Side-chain changes in a nanobody against a DUF4031 domain-containing protein

The target, a DUF4031 domain-containing protein from Gammaproteobacteria: MSIYVDNSKVAFKGREWCHMMADTLQELHYFAAKMGVDPRLFHRSASYPHYDITIQMRETMISHGAIIADRRTIIACGKKLKIELALECK

The starting nanobody (VHH): DVQLVESGGGLVQPGGSLRLSCAASGFTISTYLMSWFRQAPGKEREFIGAINWKRGYKYYAVSEKGRFTISRDNSKNTLYLQMNSLRPEDTAVYYCAAGRASNSHPSGFDFDYWGQGTLVTVSS

The predicted pose of the binder on its target:
């Protein structure tokens, strides 16, 4: 079970952003809590559930064992998270 | 000499409410990531939620949103879990945990201190 960060570089409000995901929602929220990521940066209604993180935070997360993931891995992970989120709504 | 002691567990009917307490000694909870977990018989330990030292941000497992509320009272050095609308599937031993920033792997729930647990039974 792992935490993933992607290679996106989206400019917004004077910062550059990428995405954080995980194998499960529990691990995703736990790691966000551990790293102090603002919970408002969690996007449950997006195409794939994720946290937005800054590039600076991405570097910190990699030093704590997050895995740099390619697009294929991000999509596969996001599909699993989306299924998990839909099941918890029932 | 660090200690976390949960209390407030017991038998409750479905639809009822309980408030769990976790009294901490040997450290200051406002400087730690404080968390609640539960473990039902035969199941893996489940993350319920956490309250972060930074700004007191609260994080919840999605399935518990709206029924459970995490809070803390720094003057009493105590963490709380308010549980409403309880269901039989909430039956478990509930644990509190405390963690500092760490170099541990993200693939596990790595907390420095754990309480002994308090049993919650939801049964008609």

The site centres on the target's helical stretch from Leu25 to Met35. Binder Phe47, Phe109 and Phe111 gather around target Tyr30, while binder Leu33 and Asn52 meet target Ala33. In CDR2, Tyr57 and Tyr59 reach target Val37 through Pro39. In CDR3, Pro106 sits among target Ile3, Phe31, His64 and Gly65, and framework Val62 and Ser63 touch target Glu88. Numbering runs sequentially along each chain and follows no antibody scheme.

All structures and all shifts in binding described here are computed, and none has been checked by experiment. Each mutant carries changes in the binder and is compared with the template, meaning the best design so far.

Tyr59Val + Ser107Lys is predicted to bind much more weakly than the starting template. Tyr59 lies against target Ala32, Ala33, Val37 and Pro39 and hydrogen-bonds to the Val37 backbone, while Ser107 in CDR3 touches target Met1. Valine lacks both the reach and the hydroxyl of tyrosine, a plausible cost, but the mutant cannot be placed reliably and the lysine may contribute.

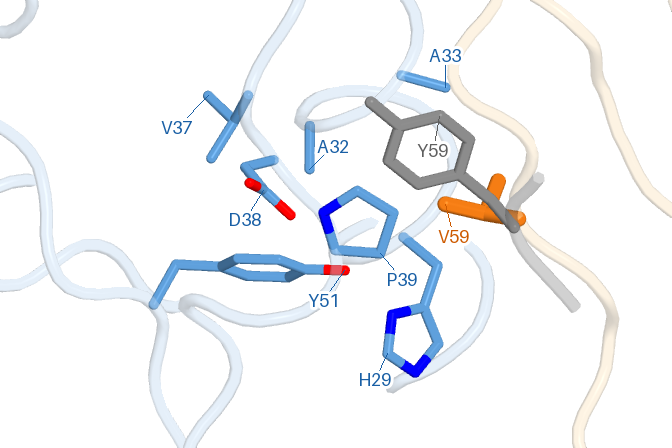
Tyr59Val near target Ala32, Ala33, Val37 and Pro39, with the old side chain gray, the new one orange and target residues blue. In every panel, a dashed line is a polar contact in that particular model; the text goes by what most predictions agree on, which may be fewer bonds.

Tyr57Lys + Ser102Trp is expected to be a far weaker binder. Tyr57 hydrogen-bonds to target Asp38 and rests on both Asp38 and Pro39, whereas Ser102 in CDR3 only grazes target His64. Lysine could in principle pair with the aspartate, but no dependable complex emerges. Either the lost ring or the added bulk in CDR3 could be responsible.

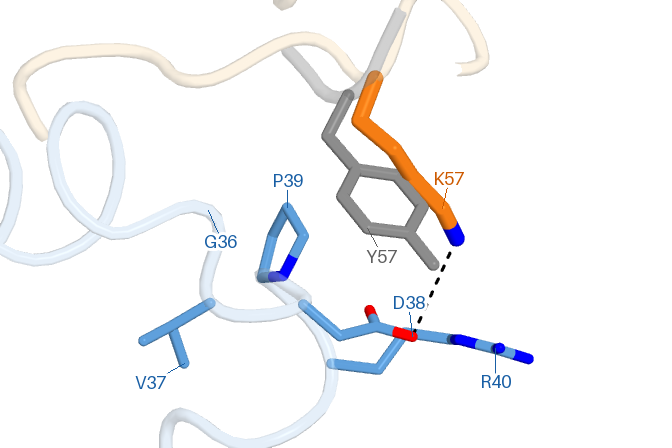
Tyr57Lys beside target Asp38, Pro39 and Arg40.

Tyr59Met alone is predicted to be damaging. Methionine is long and hydrophobic, yet it cannot reproduce a flat ring or donate a side-chain hydrogen bond to the backbone of target Val37. Its own contacts are uncertain, but the result suggests that hydrophobicity is not enough here.

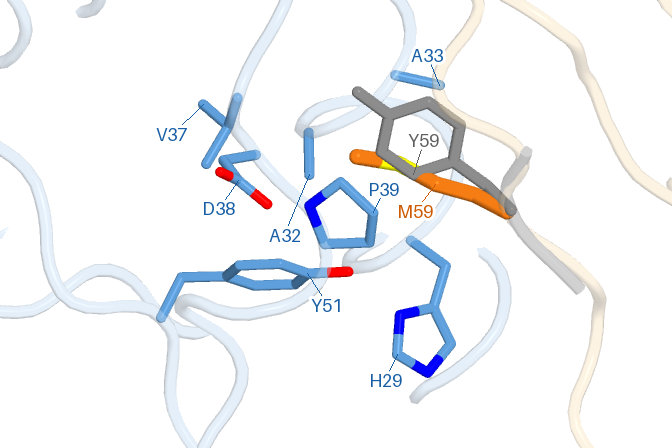
Tyr59Met with target Ala32, Ala33, Val37 and Pro39.

For Tyr57His + Tyr59Arg, the prediction is much weaker binding. Both tyrosines that lean on target Pro39 are replaced, one by a smaller polar ring and the other by a flexible cation. That probably suits this largely nonpolar patch poorly, although there is no trustworthy model to show it.

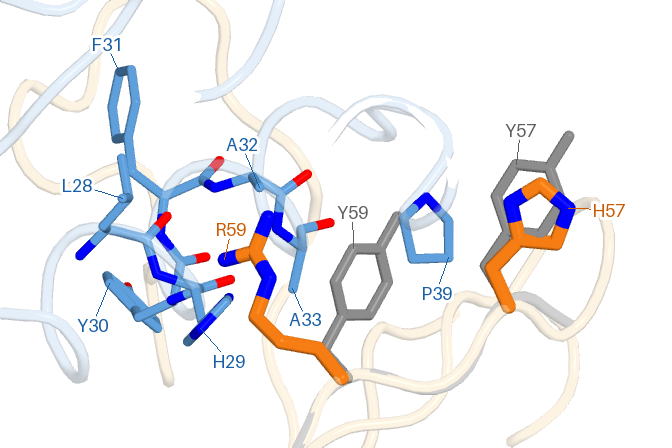
Tyr57His + Tyr59Arg laid onto the template's pose, near target His29, Ala32, Ala33 and Pro39.

Gly108Ser + Phe111Trp, both in CDR3, is expected to be a weaker binder. In the template, Phe111 presses against target Tyr30 and Gly108 just brushes it. Both replacements add volume near that ring, so crowding is a reasonable guess, but their positions in the complex are unresolved.

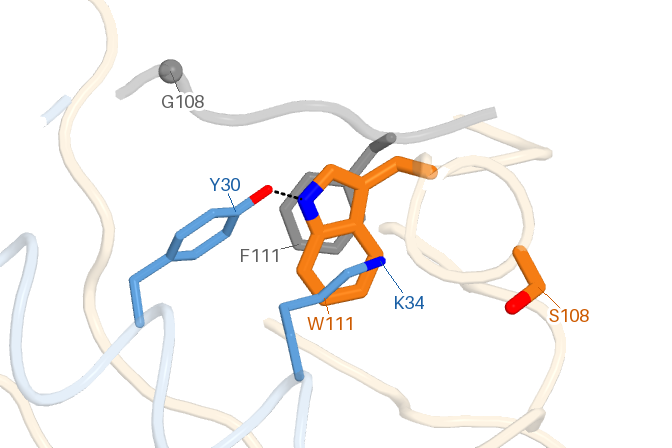
Gly108Ser + Phe111Trp near target Tyr30 and Lys34.

Phe111Ile is predicted to bind more tightly and becomes the template. Isoleucine keeps the contact with target Tyr30. Around it, binder Leu33 now reaches Tyr30 too, binder Tyr57 meets target Val37, and the binder's Gly108 backbone hydrogen-bonds to target Glu27, while framework Val62 lets go of target Leu25 and Glu88. The smaller, branched side chain may let neighbouring residues settle against the helix.

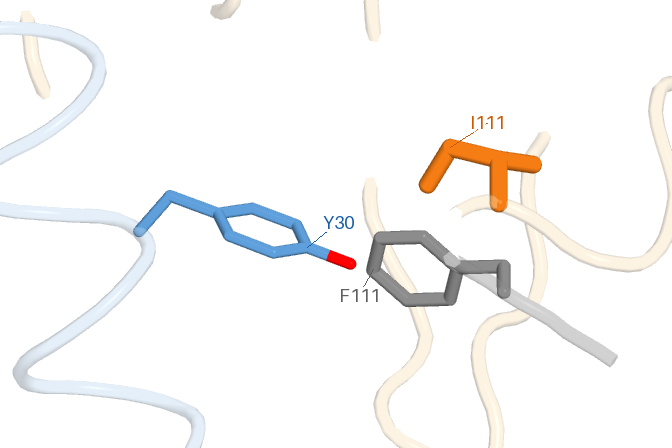
Phe111Ile next to target Tyr30.

Leu33Phe is predicted to be severely damaging. This CDR1 leucine fits against target Tyr30, Ala33 and Lys34, in the middle of the site. Phenylalanine is also hydrophobic but is larger and more rigid, and it may not fit that space. The mutant gives no reliable binding geometry.

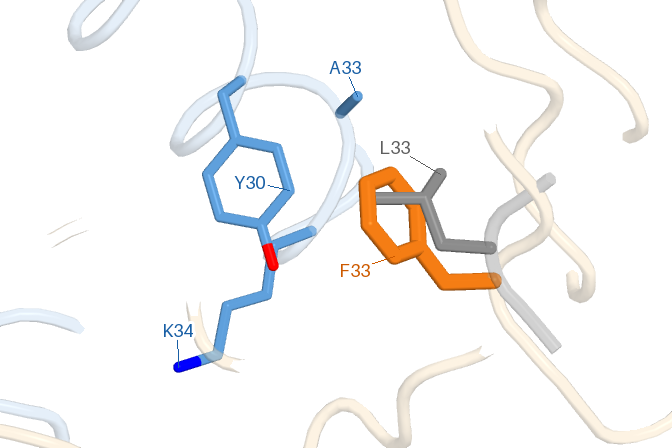
Binder Leu33Phe with target Tyr30, Ala33 and Lys34.

With Gly108Glu, the nanobody is expected to be a much weaker binder. The glycine's backbone hydrogen-bonds to target Glu27, so the change brings one carboxylate near another and also restricts the loop's flexibility. Repulsion or simple lack of room could explain the result, though the new contacts cannot be assigned.

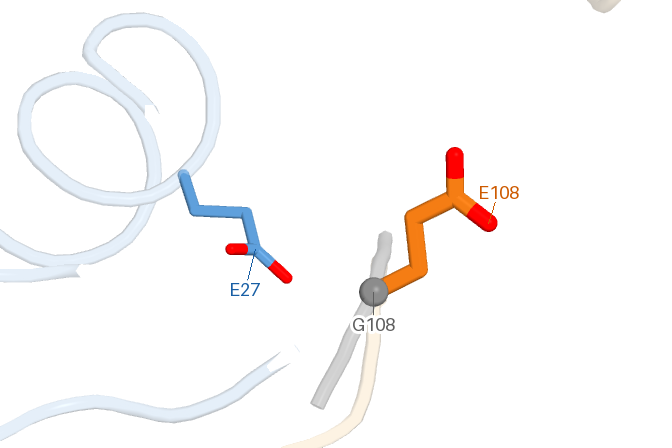
Gly108Glu beside target Glu27.

Ser104Arg + His105Thr is predicted to be advantageous, and both changes are carried forward. In the template, these CDR3 residues only skim the target, Ser104 at Lys34 and His64, and His105 at His64. Arg104 now lies along target Met35 and His64, and the Thr105 backbone hydrogen-bonds to target Lys34. Binder Pro106 adds target Ala66 and binder Val62 regains target Glu88, although the bond from Gly108 to target Glu27 goes. Arginine's long chain plausibly covers surface that serine cannot reach, but neither change is tested alone, so the credit belongs to the pair.

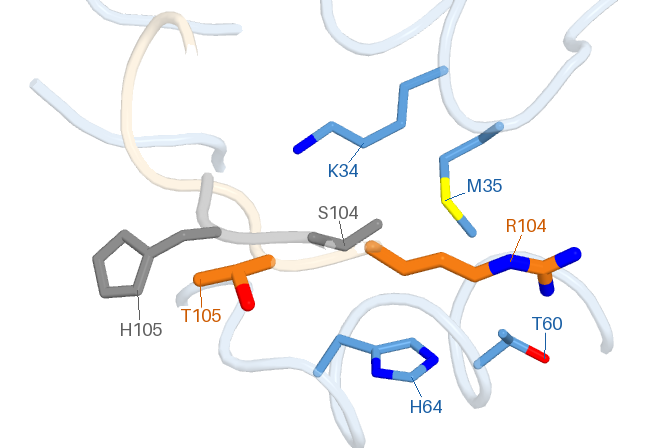
Ser104Arg + His105Thr with target Lys34, Met35 and His64.

Tyr57Gly is predicted to bind more weakly. The tyrosine covers target Val37, Asp38 and Pro39, whereas glycine keeps no consistent contact with the target. Losing that packing is the simplest explanation.

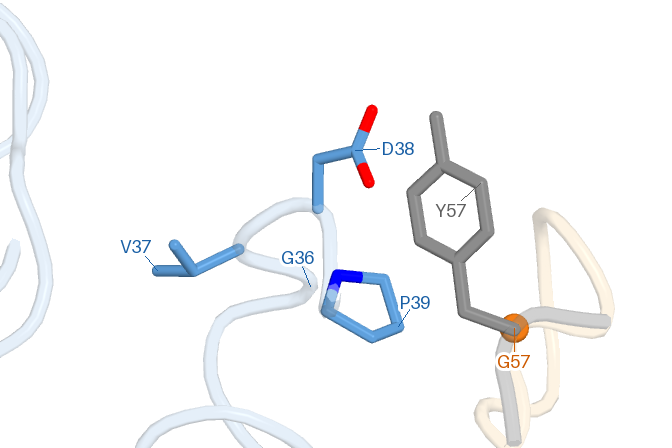
Tyr57Gly beside target Val37, Asp38 and Pro39.

Asn52Tyr + Gly108Leu is predicted to be highly damaging. Asn52 in CDR2 hydrogen-bonds to the backbone of target Ala33, and Gly108 now lightly touches target Met1 and Tyr30. Two small residues near the target become bulky, and either could obstruct the approach. No convincing complex is available to separate their effects.

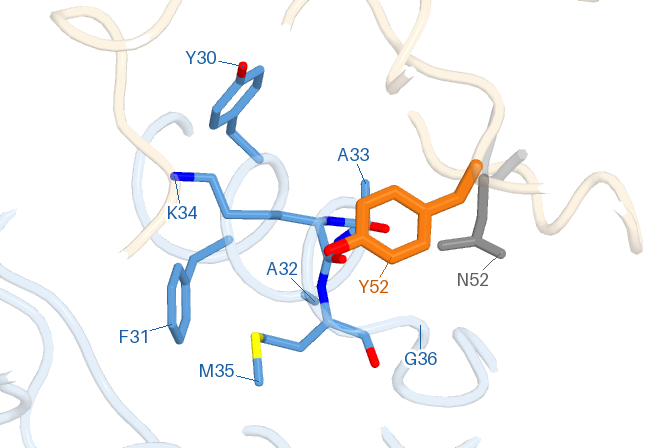
Asn52Tyr laid onto the template's pose, near target Ala33, Lys34 and Gly36.

Ile111Tyr is expected to give a far weaker binder. Tyrosine still contacts target Tyr30, and the binder's Asp110 backbone gains a hydrogen bond to that residue. However, binder Leu33, Trp53 and Tyr57 lose their packing against target Tyr30, Lys34 and Val37, respectively. Taken with the earlier phenylalanine, this suggests that an aromatic ring at 111 keeps its own contact at its neighbours' expense.

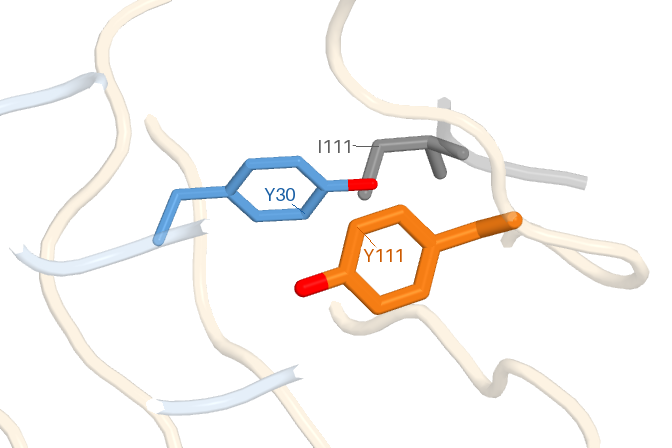
Ile111Tyr next to target Tyr30.

Tyr59Leu + Phe109Pro is predicted to bind much more weakly. Leucine cannot make the tyrosine's hydrogen bond to target Val37. Proline removes a CDR3 ring that spans target Gln26, Glu27 and Tyr30, and it constrains the backbone as well. Both are plausible costs, but the mutant's arrangement on the target is uncertain.

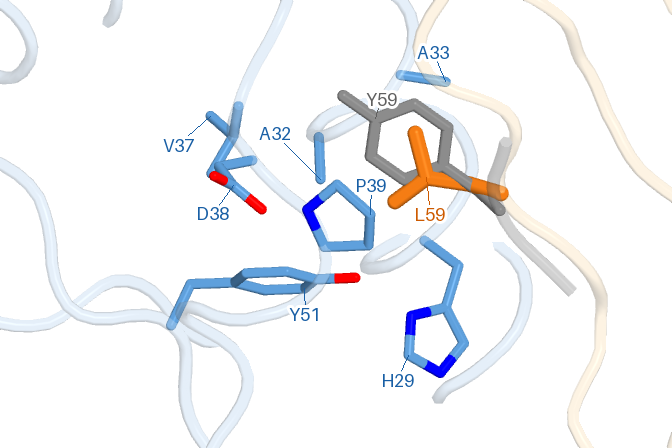
Tyr59Leu with target Ala32, Ala33, Val37 and Pro39.

The single change Tyr57Leu is predicted to be damaging. Leucine holds on to target Pro39 but gives up the tyrosine's contacts with target Val37 and Asp38. A broad ring seems to cover this stretch better than a branched aliphatic chain.

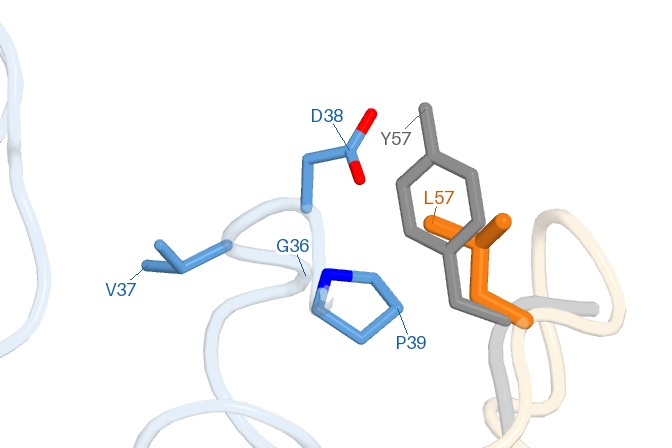
Tyr57Leu beside target Val37, Asp38 and Pro39.

Pro106Ala is expected to be a stronger binder and is kept as the new template. Alanine retains the packing against target Ile3, Phe31, Gly65 and Ala66, and the contact with target His64 becomes a hydrogen bond between backbones. Proline has no amide hydrogen to donate, so freeing that group is a likely reason for the gain. In the binder's framework, Ser63 also packs against target Glu88, and Lys65 bonds to the backbone of target Cys89.

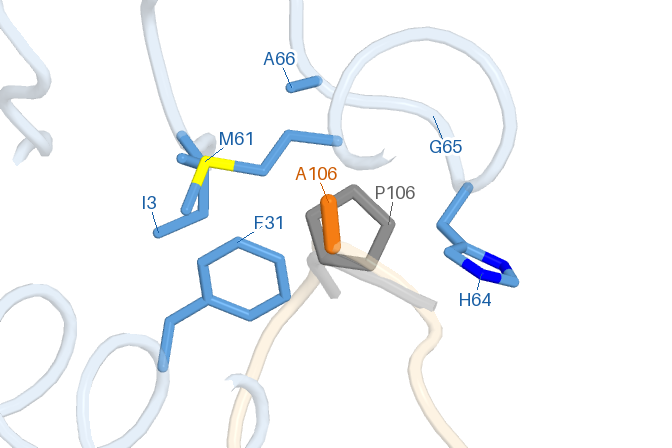
Pro106Ala among target Ile3, Phe31, His64, Gly65 and Ala66.

Tyr59Met + Phe109Ser is predicted to bind far more weakly. It removes the ring and hydroxyl facing target Val37 together with the ring lying over target Gln26, Glu27 and Tyr30, and it yields no credible placement. The drop exceeds that of Tyr59Met alone, which hints that Phe109 matters, although the templates differ.

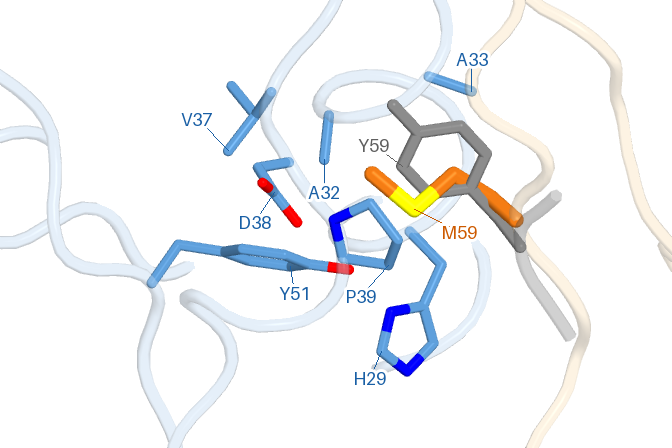
Tyr59Met near target Ala32, Ala33, Val37 and Pro39.

Asn52Glu + Ile111Val is expected to be a much weaker binder. A charged glutamate side chain cannot donate a hydrogen bond to the backbone of target Ala33 as asparagine can, and valine offers target Tyr30 less surface than isoleucine. With the complex poorly defined, the loss cannot be assigned to either one.

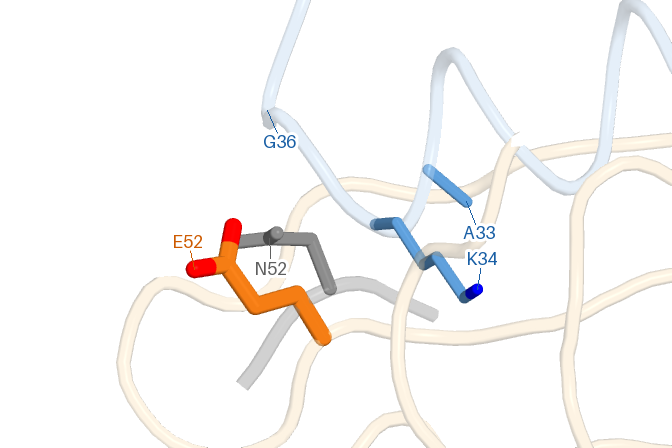
Asn52Glu laid onto the template's pose, near target Ala33, Lys34 and Gly36.

Thr105Ser is predicted to be tolerated, with binding about the same, so the template keeps threonine. Serine makes the same backbone hydrogen bond to target Lys34, which may be why the methyl group matters little. The backbones of binder Gly108 and Phe109 gain bonds to that lysine and binder Ser63 loses its bond to target Glu88, with no clear net effect.

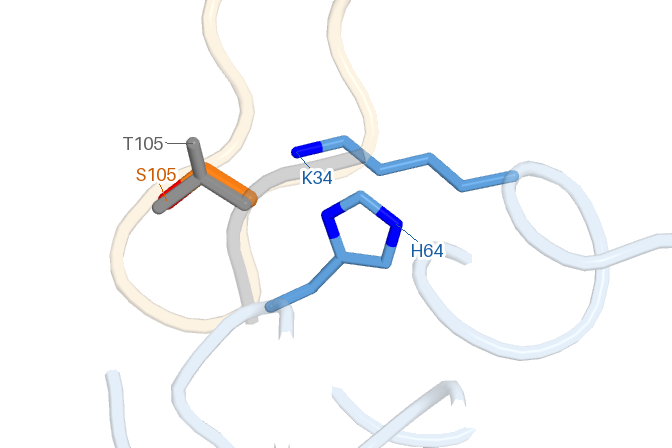
Thr105Ser with target Lys34 and His64.

The best design overall carries Ser104Arg + His105Thr + Pro106Ala + Phe111Ile, all in CDR3. It is predicted to bind much more tightly than the start, and its interface is modelled with confidence.

Its sequence: DVQLVESGGGLVQPGGSLRLSCAASGFTISTYLMSWFRQAPGKEREFIGAINWKRGYKYYAVSEKGRFTISRDNSKNTLYLQMNSLRPEDTAVYYCAAGRASNRTASGFDIDYWGQGTLVTVSS

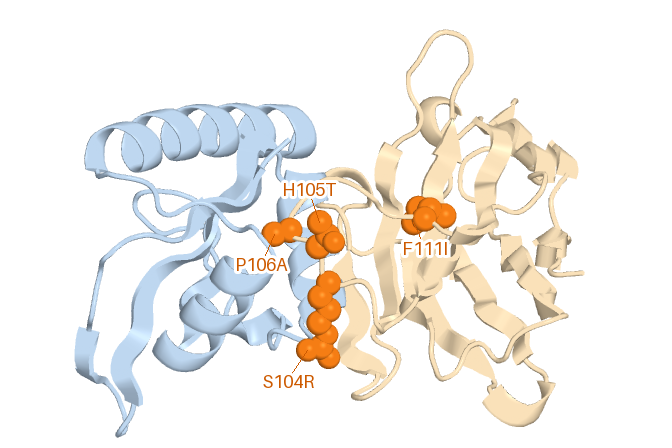
The whole final complex, with the target pale blue, the binder pale orange and the side chains that differ from the start as orange spheres.

Against this target, the predictions favor closely fitted hydrophobic residues around target Tyr30. On the binder, that means leucine at 33 and isoleucine at 111, alongside the rings of Phe109 and the unvaried Phe47. Near target Ala33 through Pro39, they favor tyrosine at binder 57 for broad packing, tyrosine at 59 for packing plus a hydrogen bond to the target backbone, and a small donor such as asparagine at 52, although that position is varied only in pairs.

In CDR3, the favored combination is a long arginine at 104 against target Met35 and His64, threonine or serine at 105 with its backbone bonded to target Lys34, and alanine at 106 with its backbone free to pair with target His64. Binder Asp110 also forms a salt bridge with target Lys34 in the final model, and framework Val62, Ser63 and Lys65 hold the target's C-terminal end, though no mutant tests these positions. The predictions argue against aromatic residues at binder 33 or 111, replacing either CDR2 tyrosine at 57 or 59, and proline at 106. Glycine is the safest choice at 108, where glutamate fares badly alone and serine and leucine appear only in pairs predicted to bind more weakly.